The starting design is a 117-residue nanobody set against a pyrin domain-containing protein from Aplocheiloidei, whose sequence here may be a single domain of that protein.

Target: MASEQLLKTLENMSNDDFETFKWFLEKPVVEDCKPIPKCHLEDAKRTKIVTKMIESYGDNLAVKVAIEVLRKQRLNDVAEKLKKAYEGE

Starting nanobody: QVQLQESGGGLVQAGGSLRLSCAASGSSISDYIVGWYRQAPGKQRELVAVIDSDGARIADSVKGRFTISRDNAKNTVYLQMDSLRPEDTAVYYCNAWDYYRYYEDYWGQGTQVTVSS

This is the structural model for those sequences.
Amino acid sequence: MASEQLLKTLENMSNDDFETFKWFLEKPVVEDCKPIPKCHLEDAKRTKIVTKMIESYGDNLAVKVAIEVLRKQRLNDVAEKLKKAYEGE
Amino acid sequence: QVQLQESGGGLVQAGGSLRLSCAASGSSISDYIVGWYRQAPGKQRELVAVIDSDGARIADSVKGRFTISRDNAKNTVYLQMDSLRPEDTAVYYCNAWDYYRYYEDYWGQGTQVTVSS
Repeated sequence: MASEQLLKTLENMSNDDFETFKWFLEKPVVEDCKPIPKCHLEDAKRTKIVTKMIESYGDNLAVKVAIEVLRKQRLNDVAEKLKKAYEGE
Repeated sequence: QVQLQESGGGLVQAGGSLRLSCAASGSSISDYIVGWYRQAPGKQRELVAVIDSDGARIADSVKGRFTISRDNAKNTVYLQMDSLRPEDTAVYYCNAWDYYRYYEDYWGQGTQVTVSS
């Protein structure tokens, strides 16, 4: 489930990494994906971020967006783990 | 296509200051997300600070000591590094990312910062 994998990913990161994740989520990190408005992210908890991502993008695209955000903040091992977990490795 | 040149690194005593510059050519720096990353020996490259037209994000480990800024007239992004500590010793890299057109990263070659105790 995309929501389970996304939440696990966000819950296992530091608060600093989570705030950086939100910062990049405001940017159009995936071609042709509309970013989530800043006002929906600013004070959101990790569970609300997952809900907003699924609502905005659906399961597959939400995971793709998360992977690209993680790569931009240099959490490449986290990005790869999320990719493998979602793909059923 | 943007080309990036870092400068301003060097050897400095703990408590000192340096200002790193990331000068861009070939394109306007204002069209990119620009970030400073650093890599200490034996460690992975990590994000230090990022800036775009809307604002900036600074890593908690350097918050209050480092400031990122942009001068569009000089086509340059700066990292002001104050109250330097030995753990800030690293190669500092500038990155520009075109999130709008090509979704490609452009990197400088890096500048060494060494903080002695």

Residues are numbered sequentially along each chain, not by an antibody scheme. Every structure described, and every gain, loss or tie, is a computational estimate rather than a measurement.

The nanobody gathers Ile33 from CDR1 and Val50, Asp52 and Arg57 from CDR2 around target Trp23. Its Asp52 forms a salt bridge with target Lys27, and its Arg57 another with target Asp16. In CDR3, Trp97, Tyr99 and Tyr103 lie along the target loop from Pro28 to Glu31, while Asp105 pairs with target Lys72. From the framework, Tyr37 meets target Lys72 and Arg74, and Asp60 meets target Asp16.

Round 1 makes Trp97→Phe, and predicted binding is stronger. The smaller CDR3 ring rests against target Val29 and Lys72 just as tryptophan does, and binder Asp52 gains packing against target Lys27. A more compact aromatic may let the neighbouring side chains settle closer. Phe97 is carried forward.

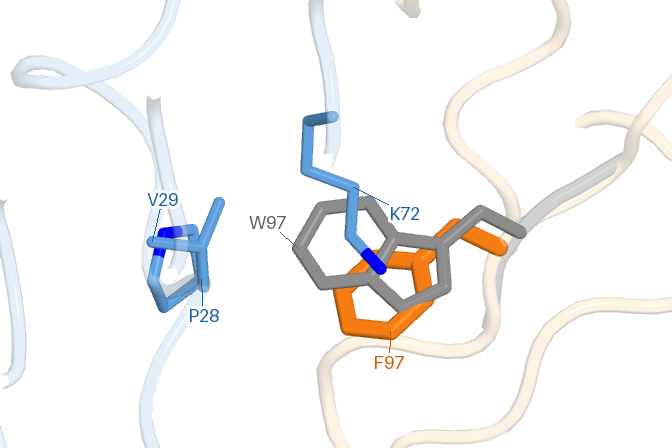
Trp97→Phe beside target Pro28, Val29 and Lys72, with the old side chain gray, the new one orange and target residues blue. In every panel, a dashed line is a polar contact in that particular model; the discussion ignores those that don't recur across predictions.

In round 2, Ala59→Tyr ranks far lower than the best design so far. This CDR2 alanine only grazes target Asp16, and with tyrosine the nanobody has no reliable placement. There is probably too little room for a large ring.

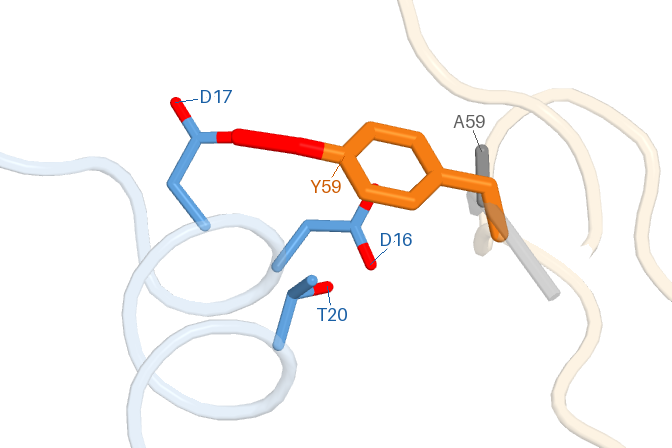
Ala59→Tyr near target Asp16, Asp17 and Thr20.

Round 3 tries Ile58→Leu, which leaves predicted binding essentially unchanged. Both isomers merely brush target Asp16 from CDR2, so there seems little to gain or lose. Ile58 stays.

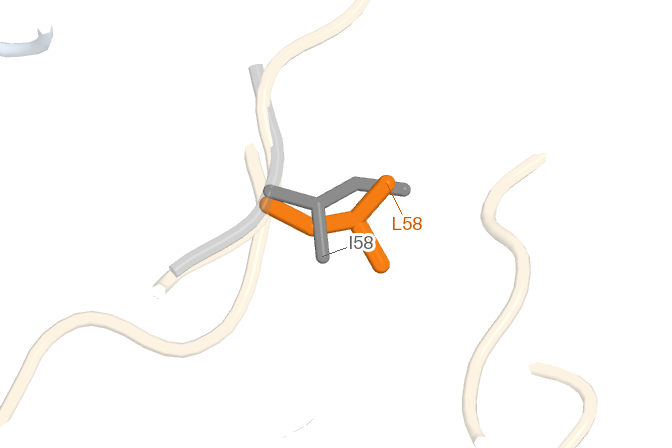
Ile58→Leu, with no target residue close enough to draw.

Tyr99→Lys, in round 4, ranks about level. Lysine still lies against target Pro28, presumably using its hydrocarbon stem in place of the ring, while binder Arg57 loses its packing against target Thr20. The change is not kept.

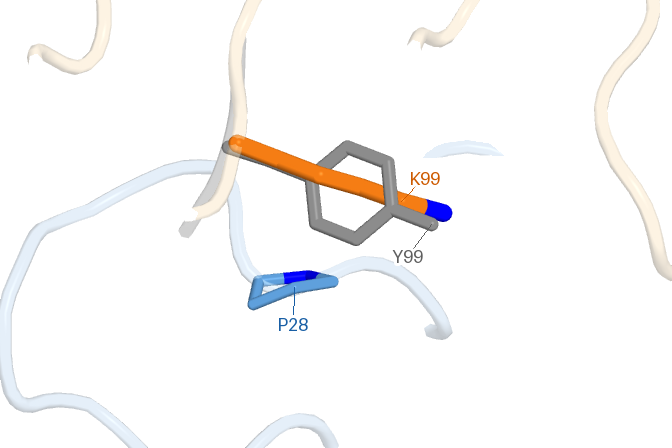
Tyr99→Lys beside target Pro28.

Round 5 combines Asp52→Leu + Phe97→Leu + Tyr99→Gln, and predicted binding is much weaker. No dependable complex emerges. Leucine cannot reproduce the salt bridge from Asp52 to target Lys27, and CDR3 gives up the rings facing target Pro28, Val29 and Lys72. Any of these losses could be responsible.

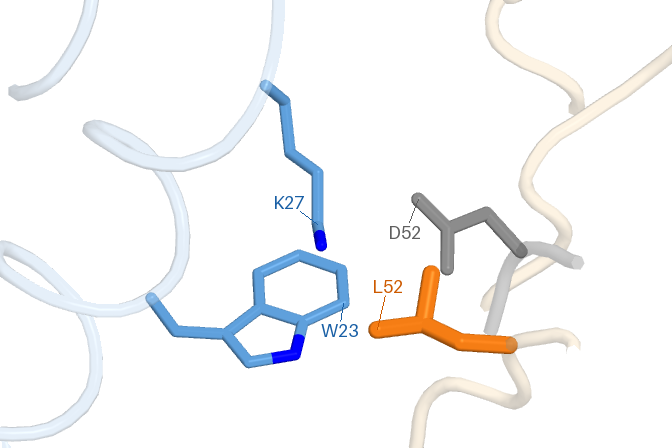
Asp52→Leu beside target Trp23 and Lys27.

With Ile33→Gln + Phe97→Trp + Tyr103→Glu, round 6 ranks far lower. Gln33 loses isoleucine's packing against target Trp23 and scarcely reaches Lys27. Trp97 meets target Lys72 but not Val29, and Glu103 lets go of target Val29, Val30 and Glu31. Binder Asp54 gains a salt bridge to target Lys27, and binder Tyr102 hydrogen-bonds to the target loop's backbone, but these polar contacts apparently do not repay the lost packing.

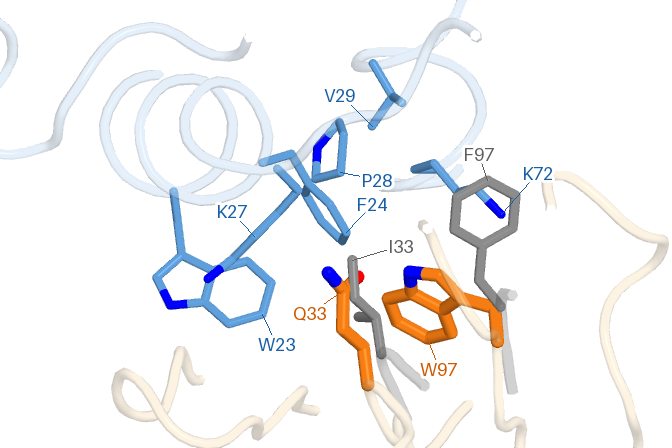
Ile33→Gln + Phe97→Trp among target Trp23, Phe24, Lys27, Pro28, Val29 and Lys72.

Round 7 introduces Ile33→Phe + Arg101→Tyr + Tyr103→Glu, and predicted binding is again much weaker. Phe33 touches target Lys27 and Val29 but misses Trp23. Glu103 leaves the target loop, where binder Tyr102 takes its place, and position 101 makes no lasting contact either way. Lost cover on target Trp23 and the rearranged CDR3 are both plausible costs.

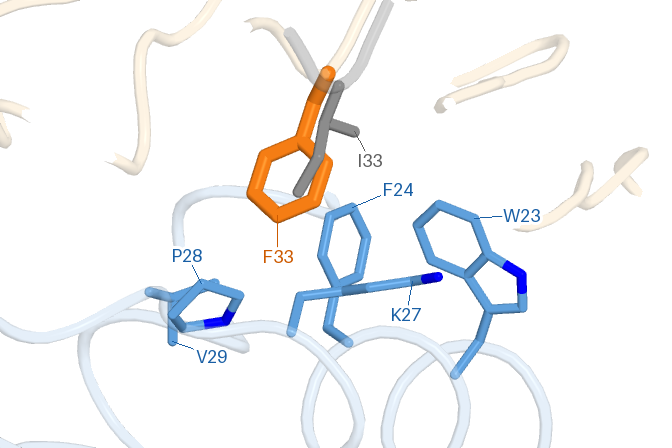
Ile33→Phe near target Trp23, Phe24, Lys27, Pro28 and Val29.

In round 8, Ser30→Ile + Gly55→Ser + Glu104→Leu ranks higher. Where glycine in CDR2 hardly reaches target Trp23, serine forms a hydrogen bond with it. Binder positions 30 and 104 have no stable target contact before or after. The new bond is the most visible explanation, though the changes are not tested separately. All three join Phe97 in the best design so far.

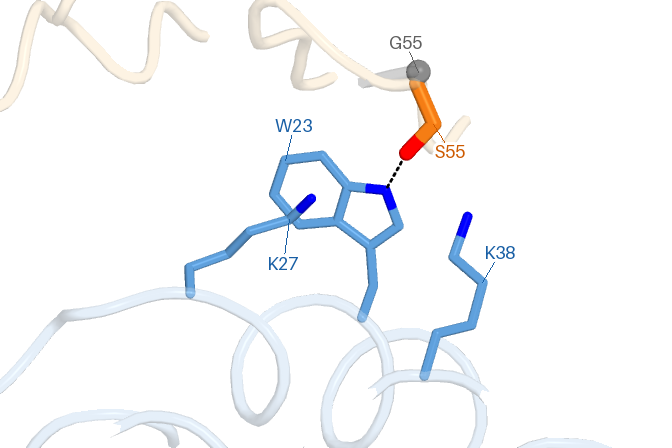
Gly55→Ser near target Trp23, Lys27 and Lys38.

Round 9 applies Ile33→Phe + Arg101→Tyr + Tyr103→Glu to this updated design, and the result ranks far lower. Phe33 trades target Trp23 and Lys27 for Val29, and binder Tyr102 again moves onto the target loop. Glu103 now sits near target Glu31, so repulsion between the acids may add to the cost.

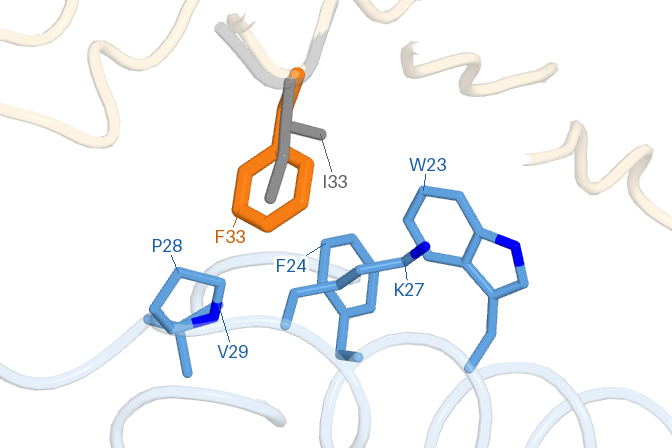
Ile33→Phe with target Trp23, Phe24 and Lys27 through Val29.

Arg101→Tyr alone, in round 10, makes no appreciable difference to predicted binding and is not kept. Neither side chain holds a contact with the target. This suggests that the previous drop owes more to the changes at positions 33 and 103, or to the combination.

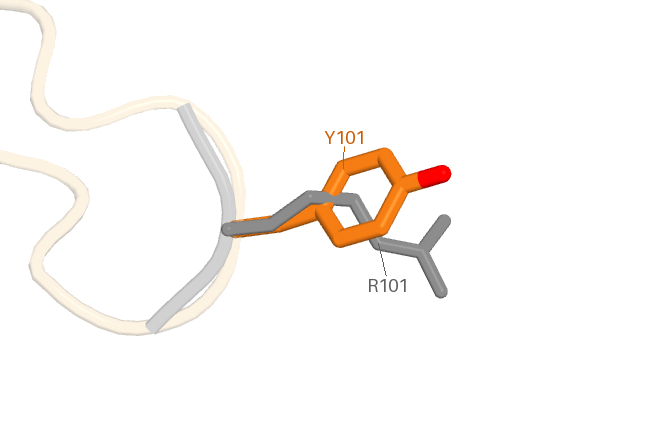
Arg101→Tyr, with no target residue near enough to show.

Round 11 makes Ser55→Ala + Tyr103→Gln + Asp105→Leu, giving much weaker predicted binding. The changes remove the hydroxyl beside target Trp23, the ring along target Val29 to Glu31, and the charge paired with target Lys72. The variant cannot be placed with confidence, and the share of each loss is unknown.

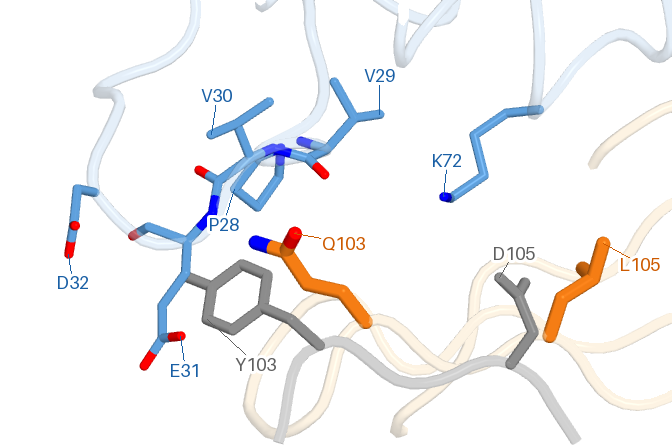
Tyr103→Gln + Asp105→Leu near target Pro28 through Asp32 and Lys72.

Ser55→Val + Arg57→Phe + Ala59→Asn ranks far lower in round 12. In the best design so far, Arg57 bonds to both the side chain and backbone of target Asp16, hydrogen-bonds to target Thr20, and lies along target Glu19 and Trp23. Phenylalanine offers neither the charge nor the hydrogen-bond donors. That is a likely reason no clear binding mode remains, although Val55 and Asn59 may contribute.

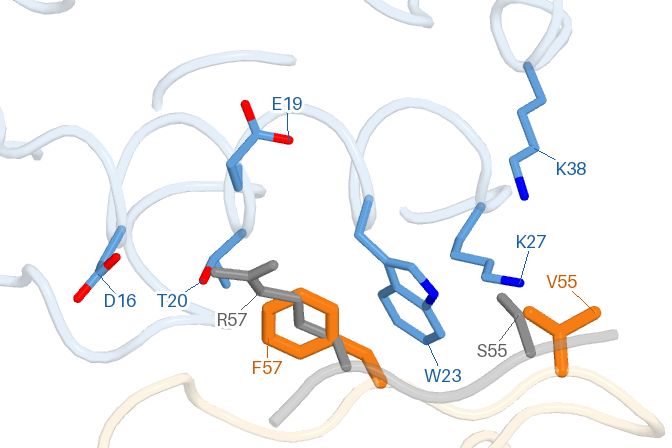
Ser55→Val + Arg57→Phe near target Asp16, Glu19, Thr20, Trp23 and Lys27.

Round 13 brings Asp52→Thr + Ser55→Gly + Phe97→Tyr, and predicted binding is far weaker. The variant's position on the target is uncertain. It lacks the acid that pairs with target Lys27 and the serine that bonds to target Trp23, and it adds a hydroxyl to the ring beside target Val29. Earlier designs dock with Gly55, so that reversion is unlikely to be the whole cause.

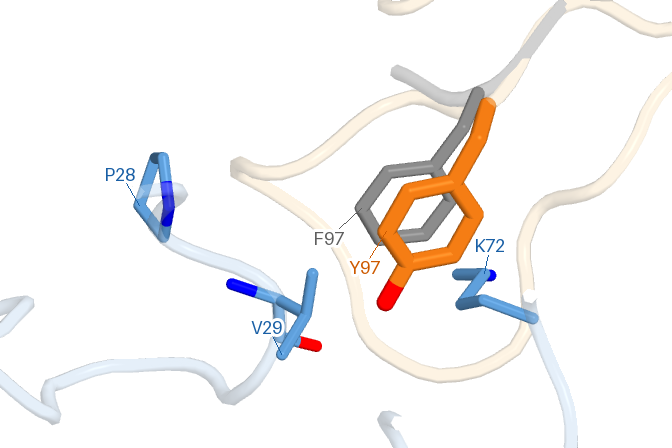
Phe97→Tyr near target Pro28, Val29 and Lys72, with the variant laid onto the earlier design's pose.

In round 14, Ile33→Phe by itself ranks lower. The ring keeps target Lys27 but contacts Pro28 instead of Trp23. Binder Phe97 loses target Val29, while binder Leu47 gains target Phe24. In this setting the larger side chain seems unable to take isoleucine's place against the tryptophan.

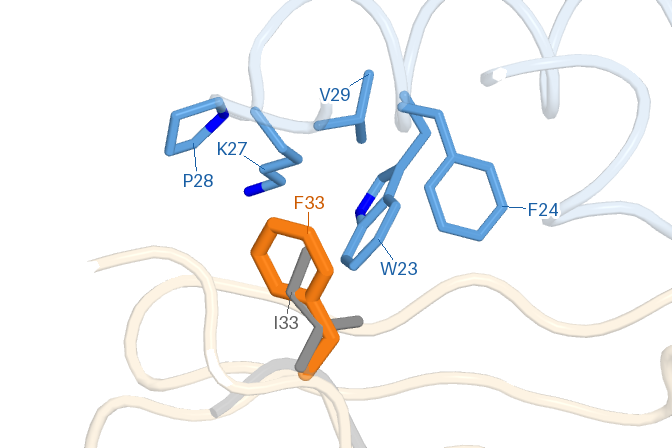
Ile33→Phe beside target Trp23, Phe24, Lys27, Pro28 and Val29.

Round 15 combines Ile33→Phe + Tyr102→Pro + Tyr103→Glu, and predicted binding is stronger. The nanobody shifts, and Phe33 keeps target Trp23 and Lys27 while adding Phe24 and Lys72. New hydrogen bonds link binder Ser55 to target Lys27, the binder's Ala56 backbone to target Trp23, and binder Asn95 to target Arg74. Binder Arg45 also moves away from the like charge of target Arg74. In exchange, binder Tyr37 loses its bond to target Lys72, binder Leu47 leaves target Gln73, and Tyr103's packing along the target loop is gone.

Neither Pro102 nor Glu103 steadily touches the target. Proline restricts the backbone and may reshape CDR3 so that Phe33 can seat, which would explain the contrast with rounds 7, 9 and 14, but it is never tested alone. The three changes are carried forward together.

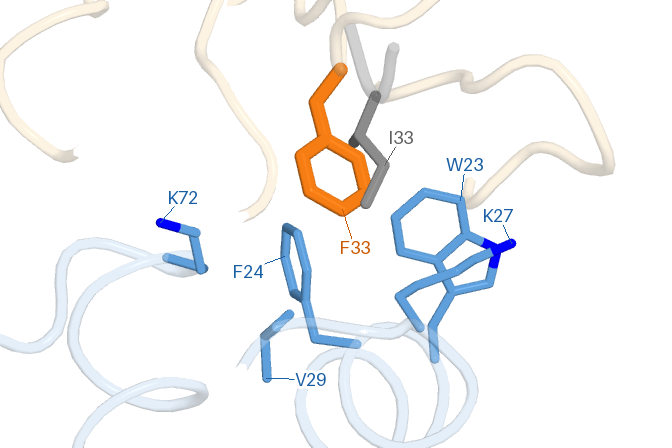
Ile33→Phe among target Trp23, Phe24, Lys27, Val29 and Lys72.

Asp52→Ser + Arg57→Tyr + Tyr100→Leu, in round 16, ranks far lower. It removes the charges that pair with target Lys27 and Asp16. It also removes Tyr100, which in the best design so far lies along target Pro28 to Glu31 and hydrogen-bonds to the Pro28 backbone. No trustworthy pose is found, plausibly because several anchors go at once.

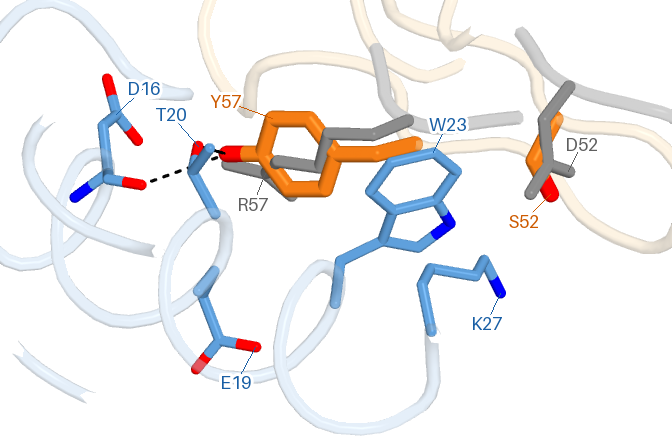
Asp52→Ser + Arg57→Tyr near target Asp16, Glu19, Thr20, Trp23 and Lys27.

The overall best is the round 15 design, which ranks far higher than the start and has a confidently predicted interface. It carries Ser30→Ile + Ile33→Phe + Gly55→Ser + Trp97→Phe + Tyr102→Pro + Tyr103→Glu + Glu104→Leu.

Final nanobody: QVQLQESGGGLVQAGGSLRLSCAASGSSIIDYFVGWYRQAPGKQRELVAVIDSDSARIADSVKGRFTISRDNAKNTVYLQMDSLRPEDTAVYYCNAFDYYRPELDYWGQGTQVTVSS

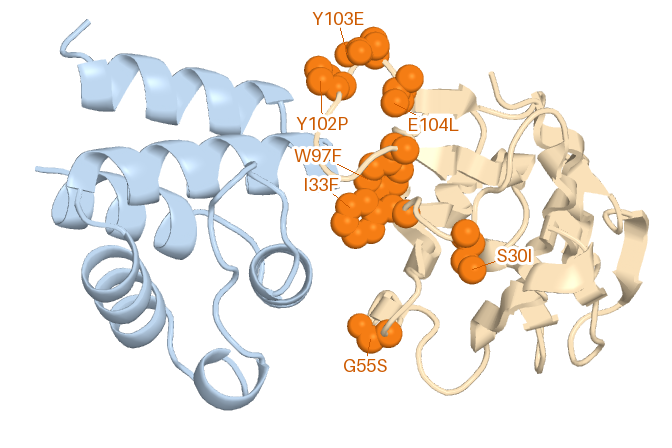
The whole final complex, with the target pale blue, the binder pale orange and side chains that differ from the start as orange spheres.

The predictions favor a binder that covers target Trp23 and Phe24 with hydrophobic side chains, here Phe33, Val50 and Phe97, and matches the charges around them. That means an acid at binder position 52 for target Lys27, arginine at 57 for target Asp16 and Thr20, and an acid at 105 for target Lys72 or, in the final pose, Arg74. A small hydrogen-bonding residue at 55 suits target Trp23. The target's Pro28 to Glu31 loop takes aromatic cover, supplied in the final design by Tyr99 and Tyr100, although lysine is tolerated at 99 in the earlier pose. Most of these preferences are inferred from contacts and grouped changes.

The predictions argue against a bulky ring at binder position 59 and against combinations that strip out the salt bridges or uncover target Trp23. They favor phenylalanine at 33 only in the company of Pro102 and Glu103, where it reaches that tryptophan; otherwise isoleucine is the safer choice.